# Fitting a minibinder to the phage protein Cox

How do you cover a protein surface where oily side chains lie among amides and charges? Burying the oily groups is favorable, but any polar group that loses its water needs a new partner. This largely helical site on the regulatory phage protein Cox poses that problem.

The target sequence: MIKSDHTGQYPVDAVTIEKFSELIGKTDEAVRLMIKREKLPVVDFKDPNKPNSRVSETWIYLPEFNRIVQEAYFNRPAEERDAWLKWLGL

The starting minibinder, 79 residues long: MTLKEARAILELAGKENVDFAMAAVVTDVKIKRYKKKGGSEDDDLSSVDFSPFQQQVVKDAVEFLEKEGLLEKALAAAQ

Backbone model:
Amino acid sequence: MIKSDHTGQYPVDAVTIEKFSELIGKTDEAVRLMIKREKLPVVDFKDPNKPNSRVSETWIYLPEFNRIVQEAYFNRPAEERDAWLKWLGL
Amino acid sequence: MTLKEARAILELAGKENVDFAMAAVVTDVKIKRYKKKGGSEDDDLSSVDFSPFQQQVVKDAVEFLEKEGLLEKALAAAQ
Repeated sequence: MIKSDHTGQYPVDAVTIEKFSELIGKTDEAVRLMIKREKLPVVDFKDPNKPNSRVSETWIYLPEFNRIVQEAYFNRPAEERDAWLKWLGL
Repeated sequence: MTLKEARAILELAGKENVDFAMAAVVTDVKIKRYKKKGGSEDDDLSSVDFSPFQQQVVKDAVEFLEKEGLLEKALAAAQ
């Protein structure tokens, strides 16, 4: 990952719902609701350790989330930032 | 380190490097909740329940800002 004033966006960093909930301090259920409300960028993966599974797992795509956070959180006045946080459920 | 210093550090780090953006948001939210319960931003960072991951990200943000020559700017903003 490149550590410059450009974002290090080229590697794909997806995390499980459990890991993401730990990172943001919410329950797994709250994060699942955020996903259902289309508030988070996600990718769907099929678990290679469950080769006969017919369901994919939903993971949060951190590079896109961090880009959205930077735009929505840092490029707006404080009141708009606070409104965005409330909308996101944070 | 005080809560207001941590907030200022992560605000600047997250603005300068997208990798810190989420941590900046989490820190801001936790401090706002702490203040709503009667806490002070002058209180130590340990006064708020940060996960080990979140604690390490604060340390990483300090290192990042030191390397960029921006740590003093962040600390000045905390006053």

All structures and binding outcomes here come from computational prediction, not measurement. Each design makes a few swaps in the reference, the best binder so far, and is compared with it. Swaps always name binder residues.

## 1. K15V/D19M/F53L

Does K15V/D19M/F53L affect how the binder holds the target? It seems to: predicted binding weakens.

Charged residues in helices 1 and 2 turn hydrophobic, and helix 3 loses an aromatic ring. Neither this design nor the start is placed reliably on the target, so contacts cannot explain the decline. The start remains the reference.

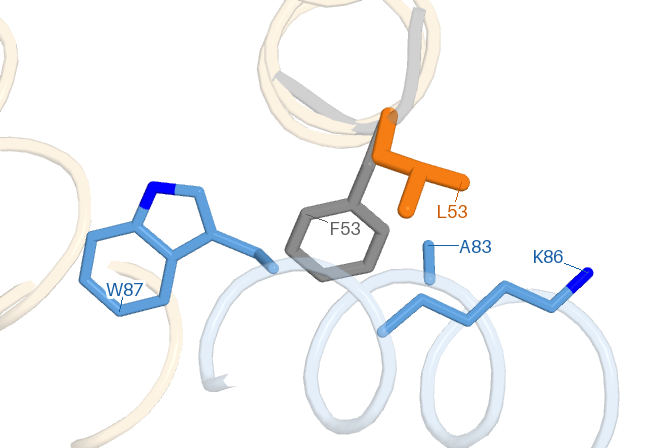
F53L near target Ala83, Lys86 and Trp87, with the old binder laid onto the new pose, the old side chain gray, the new one orange and target residues blue. Throughout, dashed lines are the polar contacts of just the one model drawn; the description keeps to bonds found in a majority of the models.

## 2. A23L/F53E

Is binding worse or better with A23L/F53E? Neither; the prediction is about the same.

Helix 2 gains a larger hydrophobic side chain and helix 3 a negative charge, but the binder's position stays uncertain. The reference is unchanged.

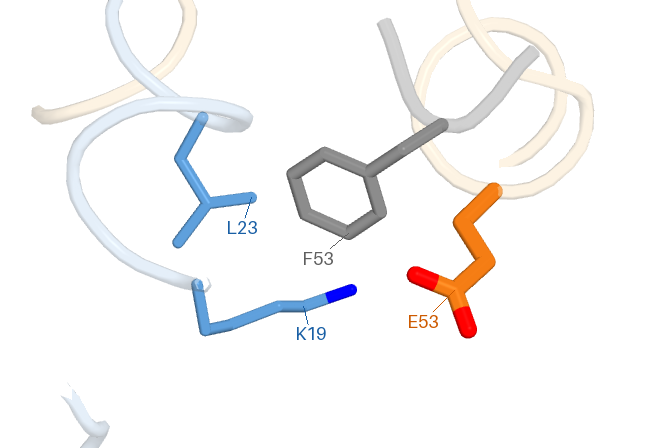
F53E with target Lys19 and Leu23.

## 3. R7Y/D28M/F53E

Is R7Y/D28M/F53E bad news for binding? No, it is very good news: predicted binding is far better.

A well-defined complex appears. Binder Tyr7, in helix 1, hydrogen-bonds to target Tyr73, while Met28, in helix 2, rests against target Tyr73 and Phe74. Flexible, nonpolar methionine plausibly suits those rings better than aspartate, whose charge is costly to bury. Binder Glu53 makes no lasting contact. No swap can take sole credit, and all three pass into the new reference.

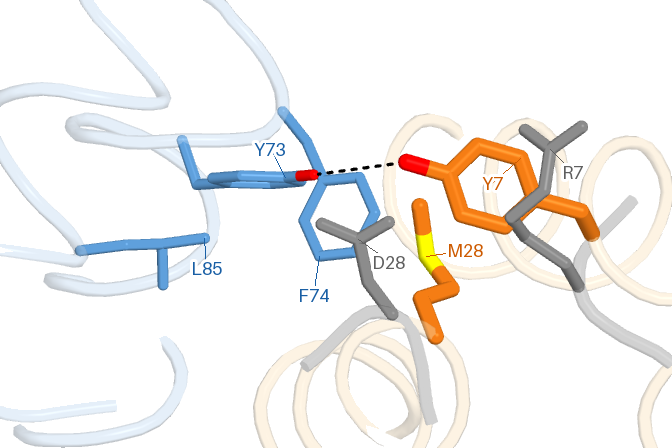
D28M and R7Y with target Tyr73, Phe74 and Leu85.

## 4. V18L/A21F

Can you tell whether V18L/A21F affects binding? It appears to: modelled binding weakens sharply.

In the reference, binder Val18 lies against target Asn66, Arg67 and Gln70, and binder Ala21 nestles among Asn66, Val69, Gln70 and Phe74. Both swaps enlarge side chains on helix 2 that already meet the target, so crowding may explain why the binder loses its clear placement.

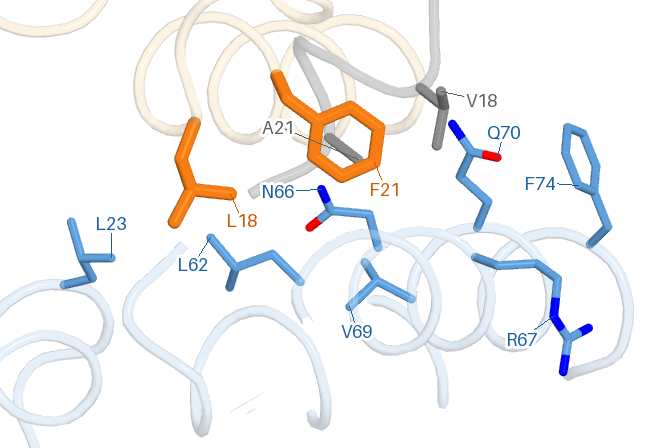
A21F and V18L with target Asn66, Arg67, Val69, Gln70 and Phe74.

## 5. A23L/K67R

Is binding worse or better with A23L/K67R? Better, according to the prediction.

Neither old side chain touches the target steadily. The binder's new Leu23 only grazes the target's own Leu23, and its Arg67, in helix 3, still finds no steady partner.

Elsewhere, binder Met22 gains contact with target Phe20, while binder Glu53 forms a salt bridge with target Lys19 and leans on target Leu23. Binder Tyr7 loses its hydrogen bond to target Tyr73. The benefit may therefore come indirectly, from a resettled interface. Both swaps are kept, and this design becomes the reference.

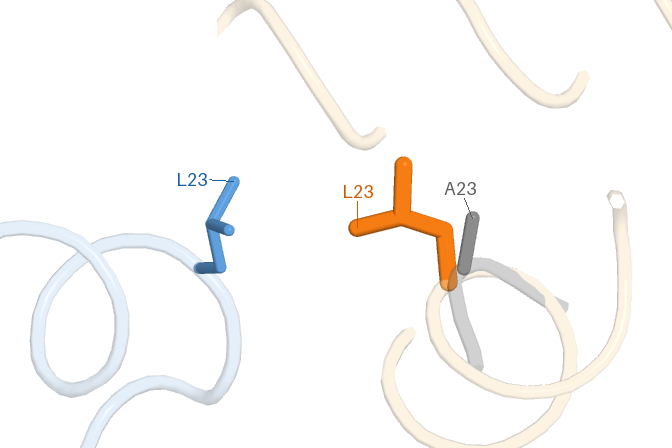
A23L beside the target's Leu23.

## 6. A21N/M22L

May I ask whether A21N/M22L is bad news? Yes: computed binding is far worse.

Binder Asn21 keeps alanine's neighbors and adds hydrogen bonds to target Gln70 and the backbone of Asn66. Binder Met22 reaches target Phe20, Leu23, Ile24, Leu62 and Phe65; of these, leucine retains only Phe20 and Phe65, though its backbone still bonds to Asn66. Binder Lys15 gains contact with target Phe74, and binder Val18 loses target Arg67.

Shorter, branched leucine may cover the hydrophobic patch poorly, and asparagine's new bonds may not repay the cost of shedding water.

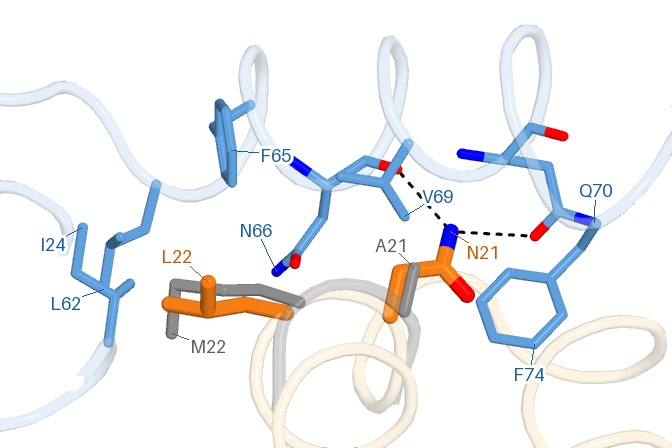
M22L and A21N with target Ile24, Leu62, Phe65, Asn66 and Gln70.

## 7. G14H/A21W/V25M

Does G14H/A21W/V25M make a difference? It seems to: expected binding falls steeply.

In the reference, the backbone of binder Gly14 hydrogen-bonds to target Gln70, and binder Val25 sits against target Val69, Tyr73 and Phe74, one helical turn from Ala21. All three swaps add bulk at close contacts, probably more than fits, and no dependable complex emerges.

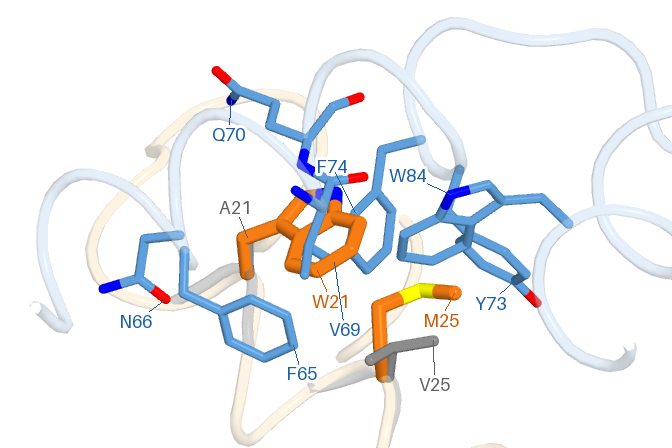
A21W and V25M, laid onto the reference pose, with target Asn66, Val69, Tyr73 and Phe74.

## 8. E11Y/K15F/D19R

Does the binder fare worse or better with E11Y/K15F/D19R? Far worse, the prediction says.

Binder Glu11 forms a salt bridge with target Arg81, which neutral tyrosine cannot reproduce. Binder Lys15 bonds to target Gln70 through its backbone, and Asp19 merely brushes target Asn66. Losing the charge pair is a plausible cause, but the new arrangement is too uncertain to confirm it.

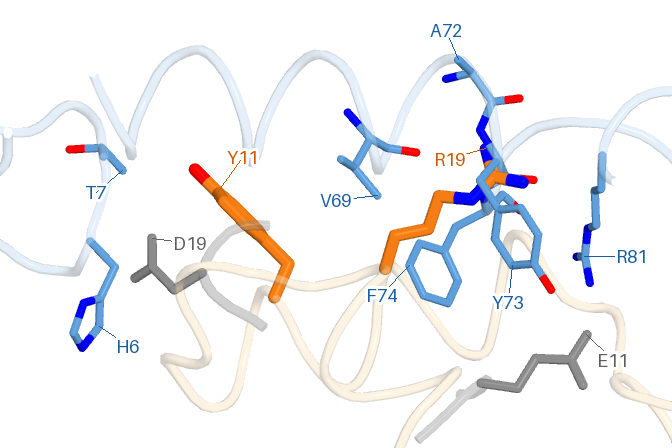
D19R and E11Y, laid onto the reference pose, with target His6, Tyr73, Phe74 and Arg81.

## 9. L10Y/D19R/V25D

Does L10Y/D19R/V25D spell trouble? Yes: predicted binding is much weaker.

Binder Leu10 and Asp19 only skim target Phe74 and Asn66, respectively. V25D is the likeliest reason the pose becomes unreliable, because it puts a charge where valine meets the nonpolar surfaces of target Val69, Tyr73 and Phe74, though the other swaps may contribute.

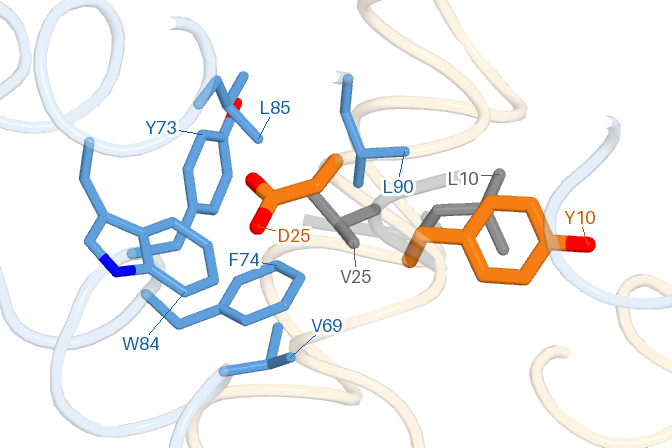
V25D and L10Y, laid onto the reference pose, with target Val69, Tyr73 and Phe74.

## 10. D19L/A21L/K32H

Would you say D19L/A21L/K32H affects binding? It appears to: modelled binding drops a long way.

Binder Lys32, in helix 2, pairs with target Asp82, and histidine, shorter and mostly uncharged, is a poor stand-in. Leucine may also overfill the space around binder Ala21, whereas Asp19 has little contact to lose. With the binder's position now unclear, these effects cannot be separated.

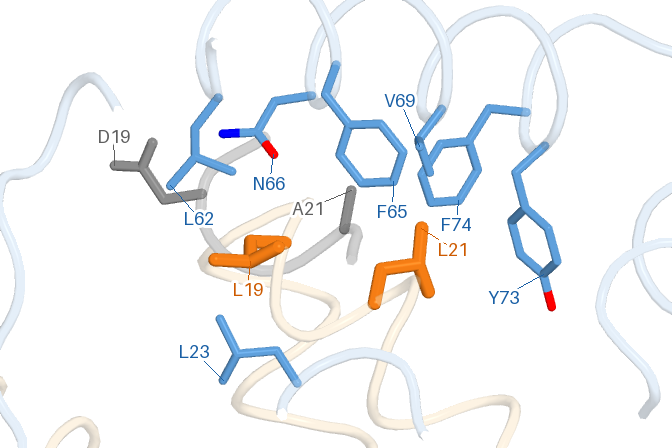
A21L and D19L with target Phe65, Asn66, Val69 and Phe74.

## 11. K15F/A21W/K32Y

Is binding worse or better with K15F/A21W/K32Y? Much worse, as computed.

Aromatic rings might seem a match for an aromatic site, yet no trustworthy pose results. Tryptophan probably cannot fit where binder Ala21 meets the target helix, and tyrosine lacks the charge to pair with target Asp82. Binder Lys15 bonds through its backbone, so that swap is harder to judge.

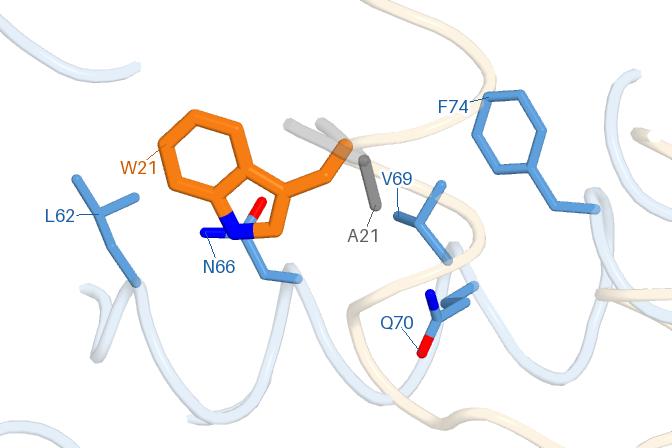
A21W, laid onto the reference pose, with target Asn66, Val69, Gln70 and Phe74.

## 12. G14L/V26Y/M28Y

Is G14L/V26Y/M28Y bad news for the binder? Yes: it is predicted to bind far less well.

In the reference, binder Gly14 approaches target Gln70, Val26 touches target Ile24, and Met28 lies against target Tyr73 and Phe74. A leucine and two rigid rings could hold these surfaces apart, although the new complex is too poorly defined to show where.

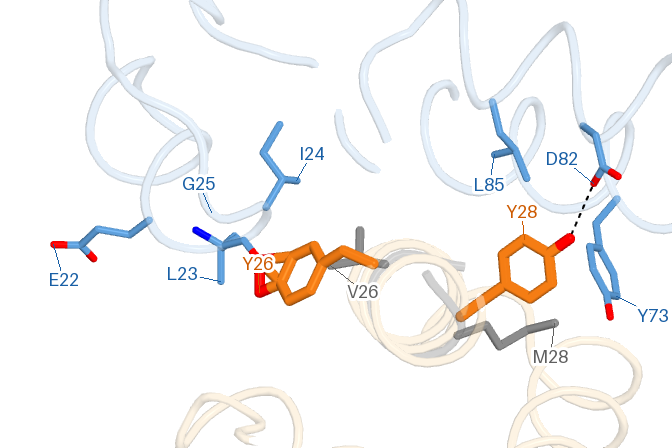
V26Y and M28Y with target Leu23, Ile24, Tyr73 and Asp82.

## 13. E11K/A21G/V26A

Does E11K/A21G/V26A alter binding? It seems to: expected binding weakens greatly.

Lysine sets a positive charge where binder Glu11 pairs with target Arg81. Glycine removes the methyl group tucked against target Val69 and Phe74 and tends to loosen helices, while alanine offers target Ile24 less surface than valine. Any of these could account for the binder no longer settling in place.

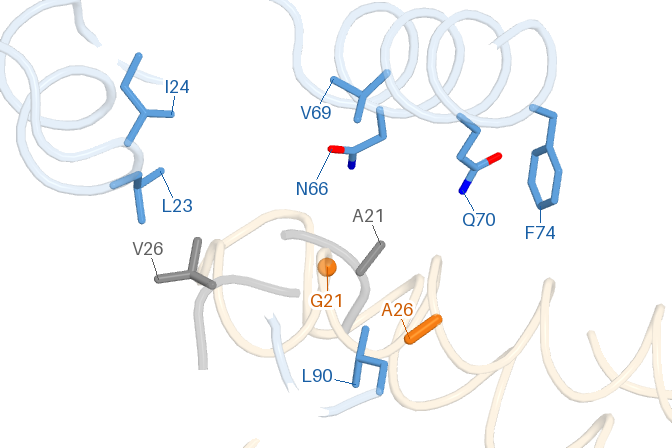
A21G and V26A with target Ile24, Asn66, Val69 and Phe74.

## 14. F20D/V25I

Is binding worse or better with F20D/V25I? Far worse, in the prediction.

Binder Phe20 has only a glancing contact with target Asn66, and isoleucine adds just one carbon to binder Val25, yet the pose becomes doubtful. The contacts do not readily explain so large a loss. The fit against target Val69, Tyr73 and Phe74 may be very tight, or Phe20 may support the binder's own fold.

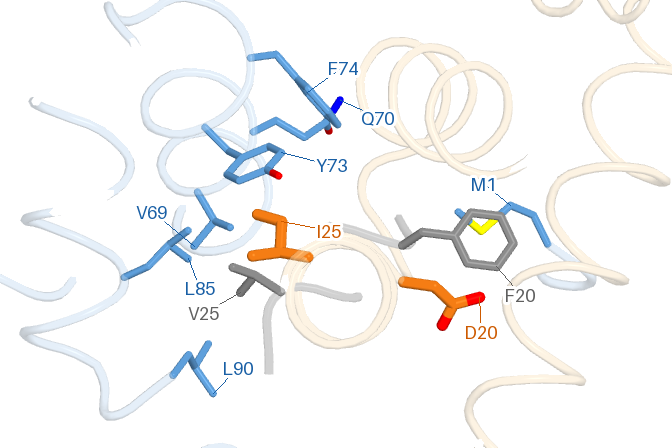
V25I and F20D with target Val69, Gln70, Tyr73 and Phe74.

## 15. G14I/D19Q/M22N

Might G14I/D19Q/M22N be bad news? Yes: computed binding suffers badly.

Short, polar asparagine is unlikely to replace binder Met22 in the target's hydrophobic patch around Ile24, Leu62 and Phe65. Isoleucine may also obstruct the approach of binder Gly14 to target Gln70, while D19Q alters only a marginal contact. The design has no reliable placement.

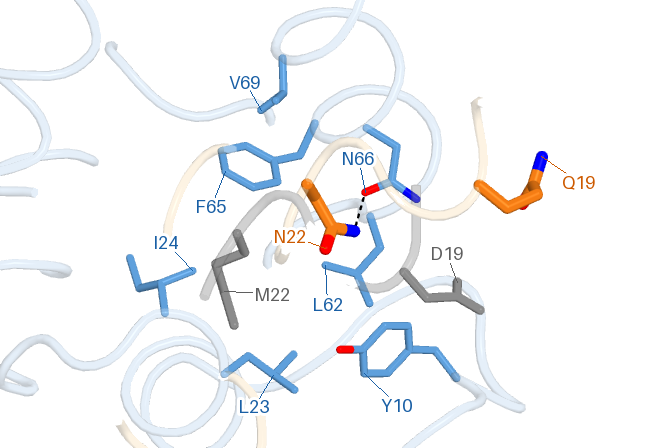
M22N and D19Q with target Leu23, Ile24, Leu62, Phe65 and Asn66.

## 16. L10I/E11K/M28Y

Can you tell whether L10I/E11K/M28Y matters? It appears to: modelled binding is far weaker.

Binder Leu10 hardly meets target Phe74, so suspicion falls on the other swaps. Lysine would turn attraction to target Arg81 into repulsion, and tyrosine may adapt to target Tyr73 and Phe74 less readily than methionine. The resulting pose is too uncertain to decide.

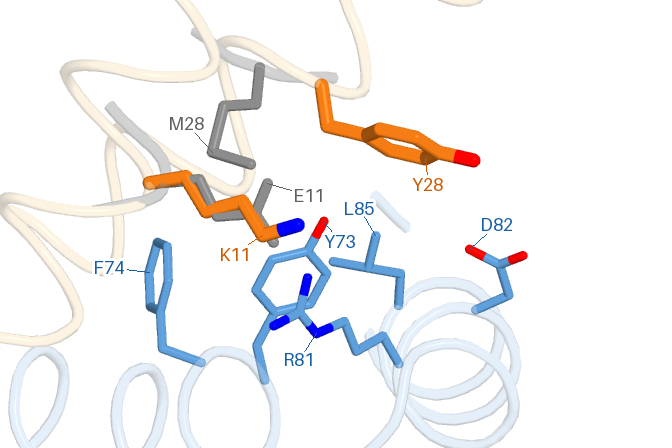
M28Y and E11K, laid onto the reference pose, with target Tyr73, Phe74 and Arg81.

## 17. D19R/A21N

Is binding worse or better with D19R/A21N? It is predicted to be far worse.

Binder Arg19, like the aspartate before it, just brushes target Asn66. Binder Asn21 again hydrogen-bonds to target Gln70 and the Asn66 backbone. As in design 6, binder Lys15 gains target Phe74 and binder Val18 loses target Arg67. The repeat suggests that asparagine disturbs the fit despite its extra bonds, although it is never tested alone.

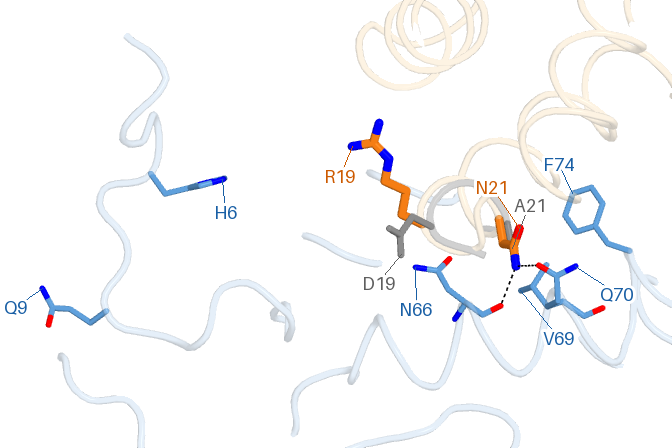
A21N and D19R with target Asn66, Val69, Gln70 and Phe74.

## What Cox wants from a binder

Design 5 is the best overall. It carries R7Y/A23L/D28M/F53E/K67R and is predicted to bind far better than the start, with a confidently modelled interface.

Its sequence: MTLKEAYAILELAGKENVDFAMLAVVTMVKIKRYKKKGGSEDDDLSSVDFSPEQQQVVKDAVEFLEREGLLEKALAAAQ

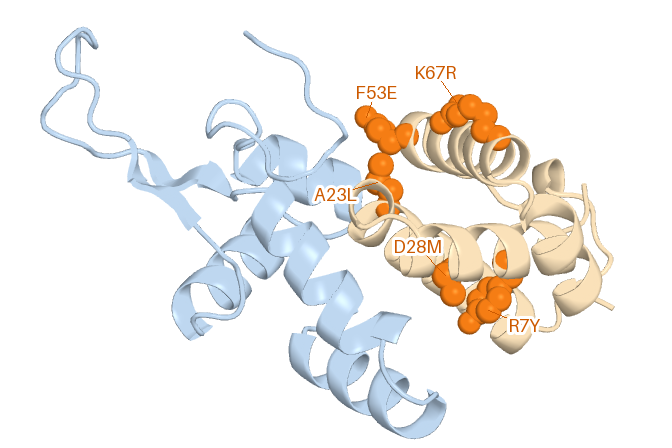
The whole final complex, with the target pale blue, the binder pale orange and side chains that differ from the start as orange spheres.

The predictions favor a closely fitted hydrophobic face on binder helix 2, though grouped swaps make each preference an inference. Val18, Ala21, Ala24 and Val25 supply compact side chains against the target helix from Asn66 to Phe74. Binder Met22 reaches into the patch of target Phe20, Leu23, Ile24, Leu62 and Phe65, with binder Val26 alongside, and Met28 covers target Tyr73 and Phe74.

Around this face, they favor backbone hydrogen bonds from binder Gly14 and Lys15 to target Gln70, and from binder Met22 to target Asn66. Complementary charges complete the interface: binder Glu11, Lys32 and Glu53 pair with target Arg81, Asp82 and Lys19, respectively. Like charges remain close at binder Arg33 and target Lys26, and at binder Glu53 and target Glu22.

The predictions argue against extra bulk at binder positions 14, 21 and 25, polar side chains at 21, 22 and 25, and giving up the salt bridges at 11 and 32. At position 21, every design that replaces alanine is predicted to bind far worse, even when it gains hydrogen bonds.